# Designing a nanobody against a DUF1508 protein

The target is a DUF1508 domain-containing protein from Bacteroidota.

Target sequence: MGKFVITKRVNDEYQFNLKAGNGEIILTSQGYKSKSGCTNGISSVRVNSQIDSQFERKIAVNNSYYFLLKAGNGEPIGKSQMYSTKQSMEKGIDSVKENAPNAETIDETI

Starting nanobody, numbered sequentially along the chain: EVQLLESGGGLVQPGGSLRLSCAASGFTISNAAMSWVRQAPGKGPEWVSGIDYFNGKTYYADSVKGRFTISRDNSKNTLYLQMNSLRAEDTAVYYCAKHKQGGRKYDFDYRGQGTLVTVSS

Modelled complex:
């Protein structure tokens, strides 16, 4: 079962990670100054992950592949891990689509 | 295998400047959250500065804000810390650290051997 896990970053901002059932982090958020901003971000991922056009497929400087998930206003709301192949990146996108809608939220900041 | 190698430490007078370097191998530095952490003699580790995984935004501890600048050169796979207006309390061993993805403040996968910075007249 997939999970959204809320933690604090090194600068004490809130972040979430979407984990697949095997514990792999498949999407990492921006930093949020408030927990409510972070939980709103999770809600946005649940909705936008179901729309393929909200995924932006990119190539990093070292030619690894990654993707961003965007909200309706074009703002990035999640960033994937780095993939060695385009095929594994596409599997990562499929994993986000599968896990995000119903993933339980675990708050590790309390 | 991940390796981090710090350099650039030394003896400097108060008000002086140093630039620390951290050469990374075994991973691509732009794909990770990175930090500088320091440990003064007889004290615990203190987080100094970091670069965020998501968008590369930089962050600083209040004690160094305005004086230190973190940066990276992706073509050289190297992290830097420019330290200006150095004070005696900046004396420490400085470590370059790679964060575990999604990890907490001191939750590092890897840390280098450190480089000594001594600020003394």
């Amino acid at each position: 079962m997939g999970k959204f896990v809320i933690t604090k970053r090194v600068n004490d901002e809130y972040q979430f990670n979407l984990k697949a059932g095997n514990g792999e982090i498949i999407l990492t958020s921006q930093g949020y100054k408030s927990k409510s901003g972070c939980t709103n971000g999770i809600s946005s991922v649940r909705v936008n992950s179901q729309i393929d056009s909200q995924f932006e497929r990119k190539i990093a400087v070292n030619n690894s592949y990654y993707f961003l998930l965007k909200a309706g206003n074009g703002e990035p709301i999640g960033k994937s891990q780095m993939y060695s192949t385009k095929q594994s990146m596409e599997k990562g996108i499929d994993s986000v689509k599968e896990n995000a809608p119903n993933a339980e939220t675990i708050d590790e900041t309390i | 295998e991940v390796q981090l190698l710090e350099s650039g430490g030394g003896l400097v007078q108060p008000g002086g400047s140093l630039r620390l370097s951290c050469a990374a191998s075994g991973f691509t530095i732009s794909n990770a959250a990175m930090s500088w952490v320091r440990q003064a003699p007889g004290k615990g580790p203190e987080w100094v500065s970091g670069i965020d995984y998501f968008n590369g935004k930089t962050y600083y501890a209040d004690s160094v804000k305005g004086r230190f600048t973190i940066s990276r050169d992706n073509s050289k796979n190297t992290l830097y810390l420019q330290m200006n207006s150095l004070r005696a309390e900046d004396t420490a061993v400085y470590y370059c650290a790679k964060h575990k993805q999604g990890g907490r403040k001191y939750d590092f996968d890897y840390r280098g051997q450190g480089t000594l910075v001594t600020v003394s007249s």

All structures and outcomes here are computed predictions, not laboratory measurements.

## 1. F54V/G102H

Q: In the starting nanobody, our first reference, Phe54 in CDR2 nestles against target Ser29, Gln30 and Pro76 through Lys79. In CDR3, Gly102's backbone hydrogen-bonds to target Gln15. What does F54V/G102H do?

A: It is predicted to impair binding severely, and no reliable pose emerges. Valine may be too small to replace the ring, or histidine may restrict the loop.

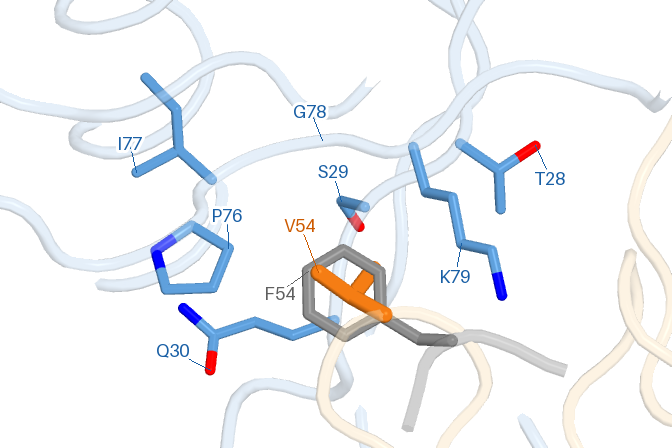
F54V near target Gln30, Pro76 and Lys79, with the old side chain gray, the new one orange and target residues blue. These views use one predicted model apiece and draw its polar contacts as dashes; the text follows the consensus of the predictions, so the two can differ.

## 2. T28I/Y53F

Q: Binder Thr28 in CDR1 hydrogen-bonds to target Asn62. Tyr53 in CDR2 rests on target Thr28 and Lys79, hydrogen-bonding to Lys79 and the Ser80 backbone. What if T28I/Y53F removes both binder hydroxyls?

A: This is predicted to be harmless, and the reference stays. The bonds to target Asn62 and Ser80 disappear, but packing survives. A new salt bridge between binder Lys57 and target Glu13 may compensate.

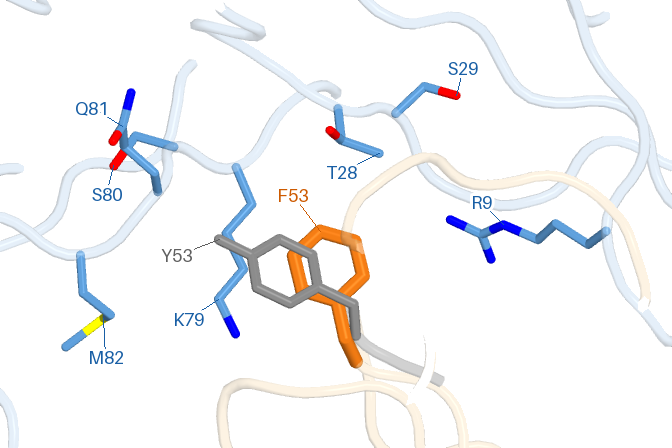
Y53F beside target Thr28, Lys79 and Ser80.

## 3. Y53W/Q101Y

Q: Gln101 in CDR3 touches target Ile25 and hydrogen-bonds to target Thr28. How does Y53W/Q101Y fare, enlarging both it and binder Tyr53 beside target Lys79?

A: Predicted binding is about the same, so neither change is kept. Binder Trp53 retains only packing against target Lys79, while Tyr101 spreads over target Ile25, Thr28 and Lys79 through Gln81. Gain and loss may cancel.

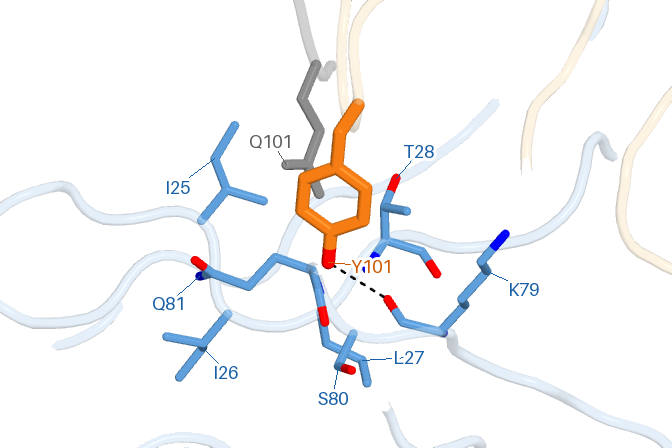
Q101Y with target Ile25, Thr28, Lys79 and Gln81.

## 4. F54Y/Q101S

Q: F54Y/Q101S adds a hydroxyl to the ring beside target Pro76 and shortens the side chain reaching target Thr28. What follows?

A: The variant is a much poorer predicted binder, with no dependable pose. The hydroxyl could be costly to bury, and serine may not reach glutamine's partners.

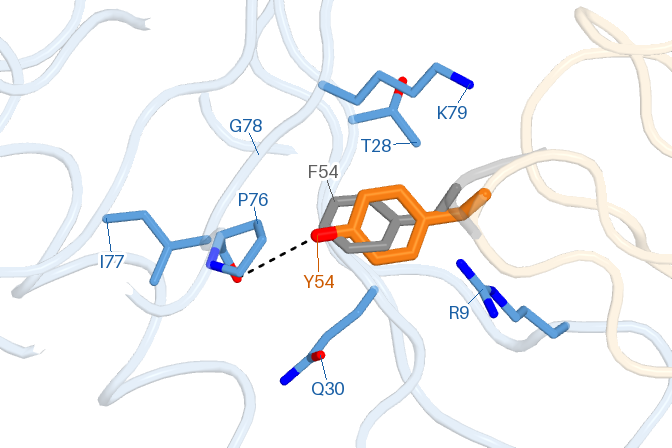
F54Y among target Gln30, Pro76 and Gly78.

## 5. T28D/F54Y

Q: What about T28D/F54Y, pairing the same ring change with an acid in place of the threonine that meets target Asn62?

A: It is expected to reduce affinity, and the binding geometry is uncertain. Both variants with binder Tyr54 fall behind, suggesting that the site dislikes the hydroxyl, though neither isolates it.

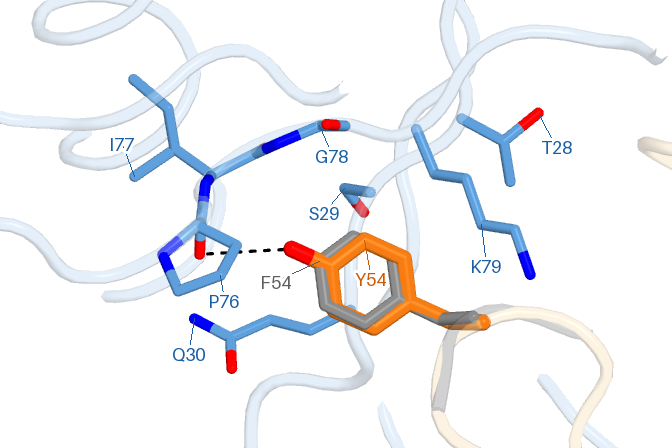
F54Y with target Ser29, Ile77 and Lys79.

## 6. D52R/G102N

Q: Asp52 in CDR2 forms a salt bridge with target Arg9, and binder Gly102 bonds to target Gln15. What comes of D52R/G102N?

A: It is predicted to be very harmful, and the nanobody cannot be placed with confidence. Arginine facing arginine suggests repulsion, although losing glycine's flexibility could also matter.

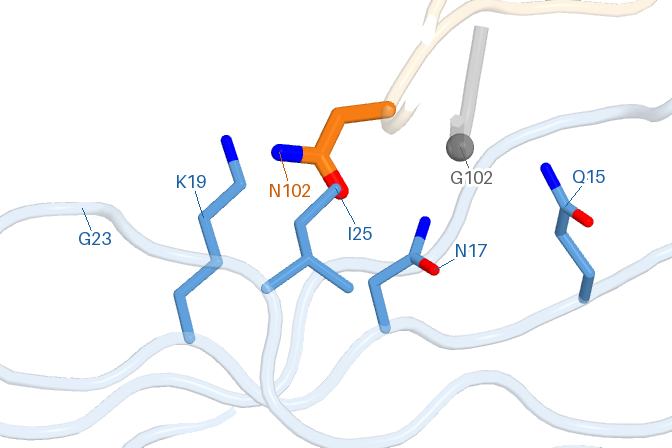
G102N, laid onto the reference pose, near target Gln15, Asn17 and Lys19.

## 7. N31I/Y53E

Q: Asn31 in CDR1 touches target Met82, while binder Tyr53 lies against target Thr28 and Lys79. How does N31I/Y53E compare?

A: It is predicted to be harmless, leaving the reference in place. Binder Ile31 contacts target Tyr66 and Met82 and makes a backbone bond to Lys79, perhaps offsetting the missing ring. Binder Glu53 takes over from Asp52 in pairing with target Arg9.

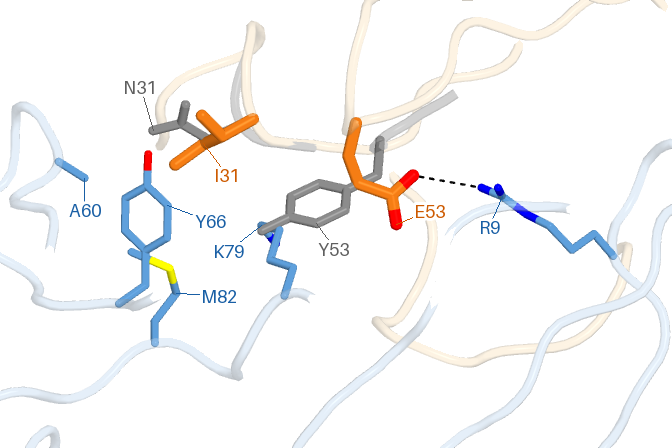
Y53E and N31I near target Arg9, Tyr66 and Met82, with the old binder laid onto the new pose.

## 8. N55D/Q101R

Q: Asn55 in CDR2 has no lasting target contact, whereas binder Gln101 meets target Ile25 and Thr28. What happens when N55D/Q101R charges both positions?

A: This is predicted to boost binding greatly and becomes the reference. Binder Arg101 keeps glutamine's contacts, hydrogen-bonds to the target's Ile25 backbone and reaches Gln81. Binder Lys57 pairs with target Glu13 and binder Tyr106 meets target Val10, though binder Arg104 trades its salt bridge with target Glu108 for packing. Arginine's reach and hydrogen-bond donors plausibly suit this patch, but Asp55 could contribute indirectly.

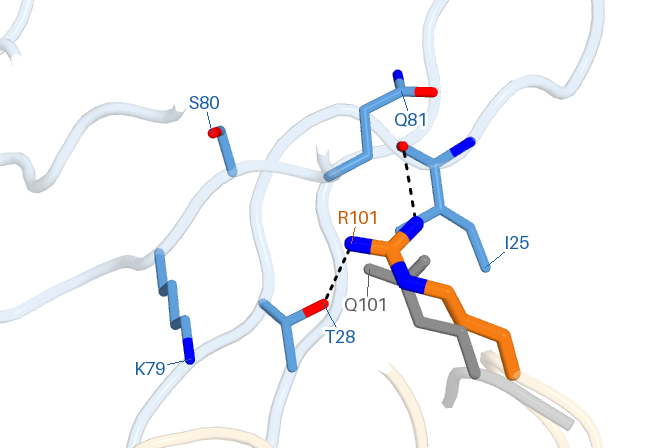
Q101R beside target Ile25, Thr28 and Gln81.

## 9. N31S/Y59S

Q: Binder Asn31 touches target Met82, and Tyr59 in CDR2 now hydrogen-bonds to target Arg9 while resting on Asn11. What does trimming both with N31S/Y59S do?

A: It is predicted to improve binding, and both changes enter the reference. Ser31 only grazes target Met82, Ser59 still touches target Asn11, and binder Asp52 gains packing against target Arg9. Less bulk may let that charged pair settle together.

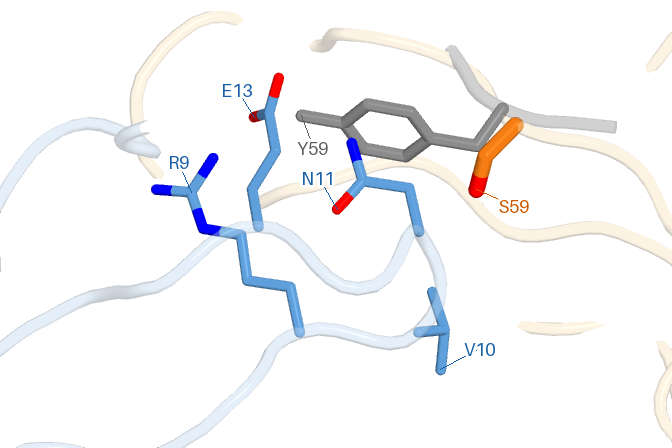
Y59S near target Arg9 and Asn11.

## 10. T28I/Y53F

Q: Binder Thr28 still bonds to target Asn62, and binder Tyr53 now touches target Met82 alongside its earlier partners. How does T28I/Y53F fare on this reference?

A: Here it is predicted to be harmful. Ile28 lies against target Asn62 and Met82 without a hydrogen bond, while Phe53 loses target Ser80 and Met82. The salt bridge gained in variant 2 has already formed, so perhaps nothing offsets the lost hydroxyls.

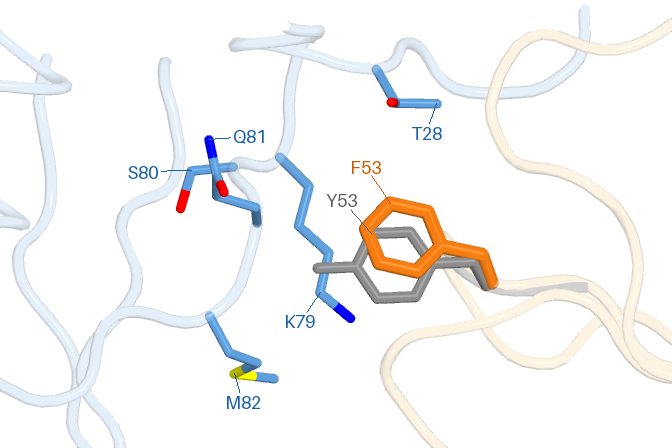
Y53F with target Lys79, Ser80 and Met82.

## 11. S30I/H99Q

Q: Ser30 in CDR1 has no consistent partner, and His99 in CDR3 just brushes target Val10. What is the effect of S30I/H99Q?

A: It is expected to enhance affinity and becomes the reference. Binder Ile30 leans on target Met82, a hydrophobic match that may explain the gain. Gln99 remains peripheral but could influence the loop, where binder Lys105 gains a backbone-to-backbone hydrogen bond with target Lys8.

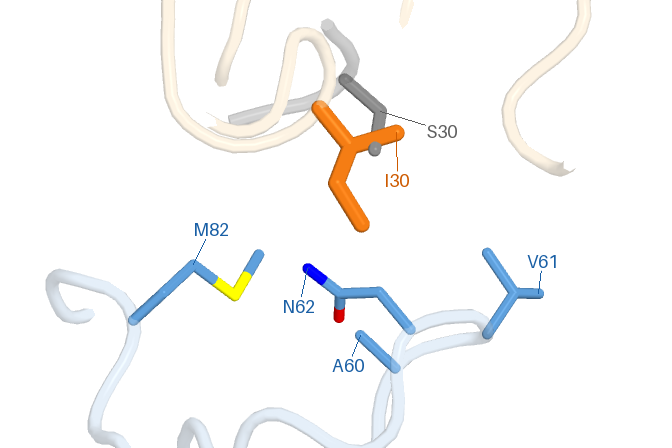
S30I near target Asn62 and Met82.

## 12. Y53W/R104K

Q: Arg104 in CDR3 holds target Glu108 through packing, a salt bridge and a bond to its backbone. Binder Tyr53 bonds to target Lys79 and Ser80. What does Y53W/R104K do?

A: It is predicted to diminish binding sharply. Trp53 loses target Ser80 and Met82, and Lys104 hardly reaches target Lys8 and Glu108. Binder Lys57 also sits near the like charges of target Arg9 and Lys33. Keeping aromaticity and charge apparently cannot replace specific hydrogen-bond geometry.

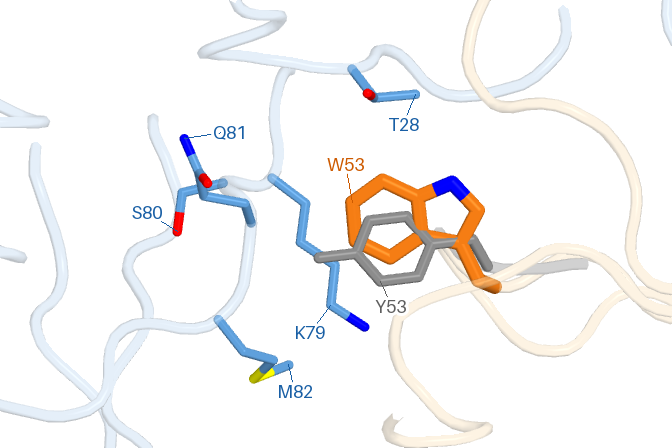
Y53W beside target Thr28, Lys79 and Ser80.

## 13. Q99S/R101E

Q: Binder Gln99 skims target Val10, while Arg101 engages target Ile25, Thr28 and Gln81. What if Q99S/R101E shortens one and reverses the other's charge?

A: The result is a poorer predicted binder. Ser99 has no stable contact. Glu101 keeps target Ile25, pairs with target Lys19 and makes backbone bonds to target Gln15 and Asn17, but these seemingly cannot repay the loss of arginine's contacts.

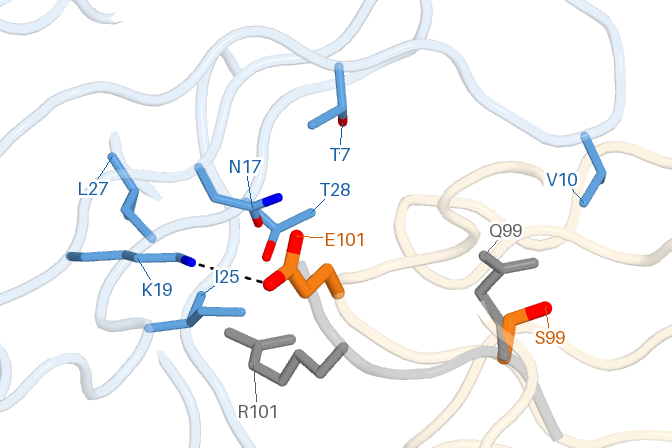
R101E and Q99S with target Val10, Lys19 and Ile25.

## 14. K105F/Y106K

Q: In CDR3, Lys105 and Tyr106 both touch target Val10, and the lysine also bonds to target Lys8 and salt-bridges to Asp12. How does K105F/Y106K compare?

A: It is expected to reduce affinity substantially. Phe105 keeps the backbone bond and covers target Arg9 and Val10 but cannot pair with Asp12, while binder Lys106 finds no regular partner. Either loss could be responsible.

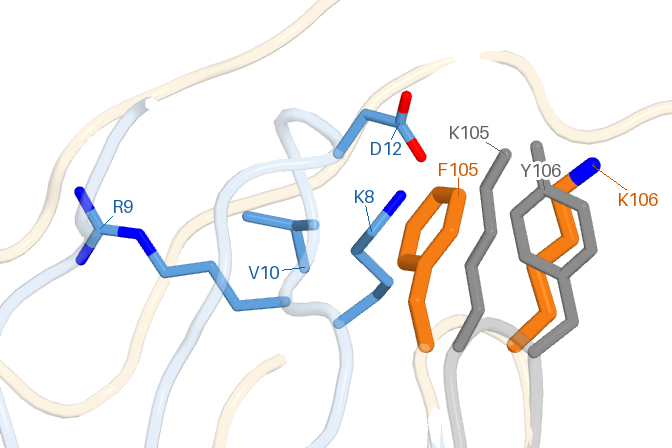
K105F and Y106K near target Lys8, Val10 and Asp12.

## 15. Y53V/Y106M

Q: Y53V/Y106M replaces the binder ring on target Thr28, Lys79 and Met82, and the one on target Val10. What happens?

A: It is predicted to impair binding strongly. Met106 still touches target Val10, but Val53 keeps only its backbone bond to target Lys79, and binder Phe54 loses its own. Valine's short reach is the likelier cause.

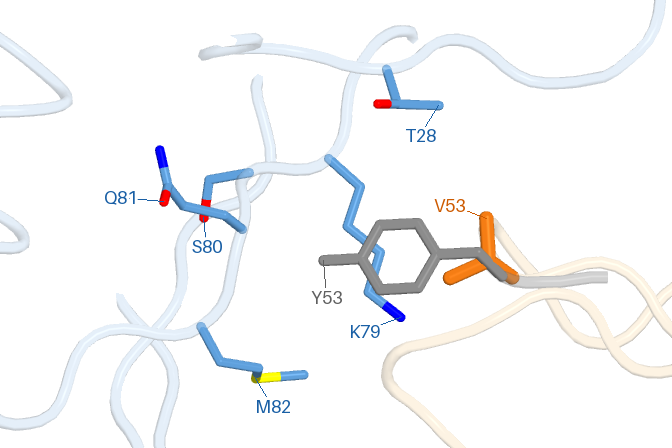
Y53V with target Thr28, Lys79 and Met82.

## 16. R104K/K105L

Q: Binder Arg104 and Lys105 pair with target Glu108 and Asp12, respectively. Where does R104K/K105L lead?

A: To a far poorer predicted binder. Lys104 merely rests against target Glu108, and Leu105 against target Arg9 and Val10. Packing alone probably cannot replace the vanished salt bridges and hydrogen bonds.

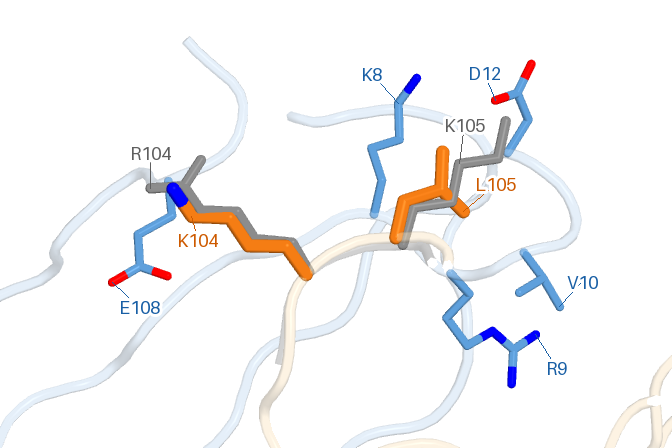
K105L and R104K beside target Val10, Asp12 and Glu108.

## 17. I29L/S59Y

Q: Ile29 in CDR1 makes no persistent target contact, and binder Ser59 now only grazes target Val10 and Asn11. What does I29L/S59Y, which restores the original tyrosine, do?

A: It is predicted to be very harmful. Tyr59 regains its contacts with target Arg9 and Asn11, Leu29 stays uninvolved, and binder Phe54 loses its backbone bond to target Lys79. These contacts do not readily explain so large a drop.

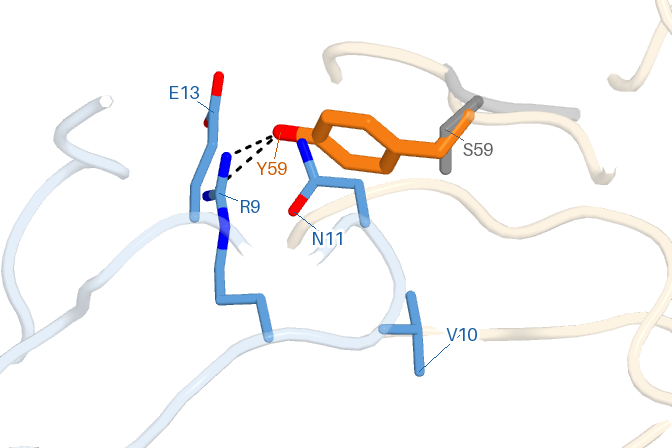
S59Y near target Arg9, Val10 and Asn11.

## 18. Y53F/Y106G

Q: Y53F/Y106G removes the hydroxyl that meets target Ser80 and the side chain resting on target Val10. How does it fare?

A: It is predicted to diminish binding greatly. Phe53 loses target Ser80 and Met82, and Gly106 scarcely meets target Val10. Binder Thr28, Phe54 and Arg104 also shed contacts, suggesting a wider loosening.

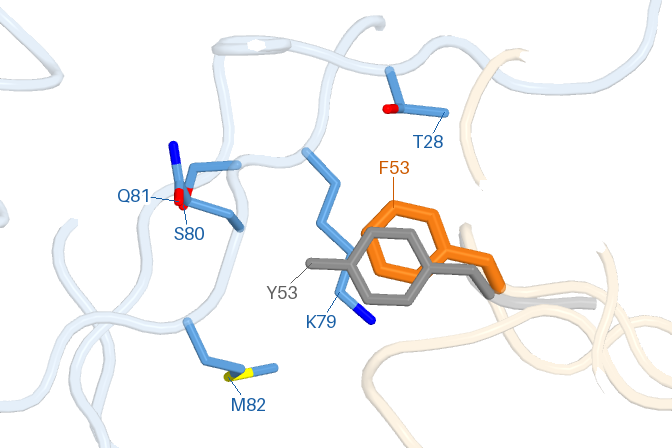
Y53F alongside target Lys79, Ser80 and Met82.

## 19. T28N/R101V

Q: Binder Thr28 bonds to target Asn62, and binder Arg101 spans target Ile25, Thr28 and Gln81. What is the effect of T28N/R101V?

A: It is expected to reduce affinity. Asn28 preserves threonine's contacts, whereas Val101 keeps only packing against target Ile25. The loss of arginine's hydrogen bonds and reach is the probable reason.

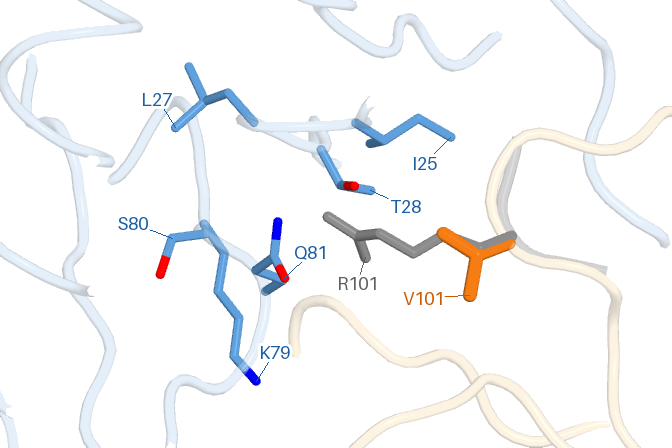
R101V with target Ile25, Thr28 and Gln81.

## What this target wants

The best design is variant 11, a far better predicted binder than the start. It carries S30I/N31S/N55D/Y59S/H99Q/Q101R.

Final sequence: EVQLLESGGGLVQPGGSLRLSCAASGFTIISAAMSWVRQAPGKGPEWVSGIDYFDGKTSYADSVKGRFTISRDNSKNTLYLQMNSLRAEDTAVYYCAKQKRGGRKYDFDYRGQGTLVTVSS

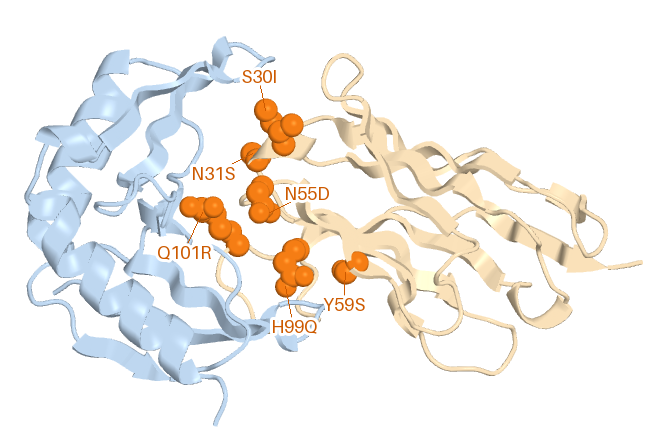
The final complex, with the target pale blue, the binder pale orange and side chains that differ from the start as orange spheres.

In CDR2, the predictions favor adjacent aromatics: Tyr53, whose hydroxyl reaches the target's Ser80 backbone, and Phe54 against target Pro76 through Lys79. Around them, binder Asp52 and Lys57 complement target Arg9 and Glu13.

In CDR3, they favor long, basic side chains: Arg101 hydrogen-bonding to target Ile25 and Thr28, Arg104 pairing with target Glu108, and Lys105 with target Asp12. Binder Tyr106 and framework Trp47 cover target Val10. Elsewhere, the preferred binder has a hydrogen-bonding residue at 28 for target Asn62, hydrophobic Ile30 for target Met82, and small serines at 31 and 59.

The predictions argue against replacing binder Phe54 or Gly102, reversing the charge at 52 or 101, and giving up the CDR3 salt bridges or Tyr106. Replacing Tyr53 is tolerated in the starting nanobody but accompanies losses in the later references. Because every variant pairs its changes, these single-position preferences remain inferences.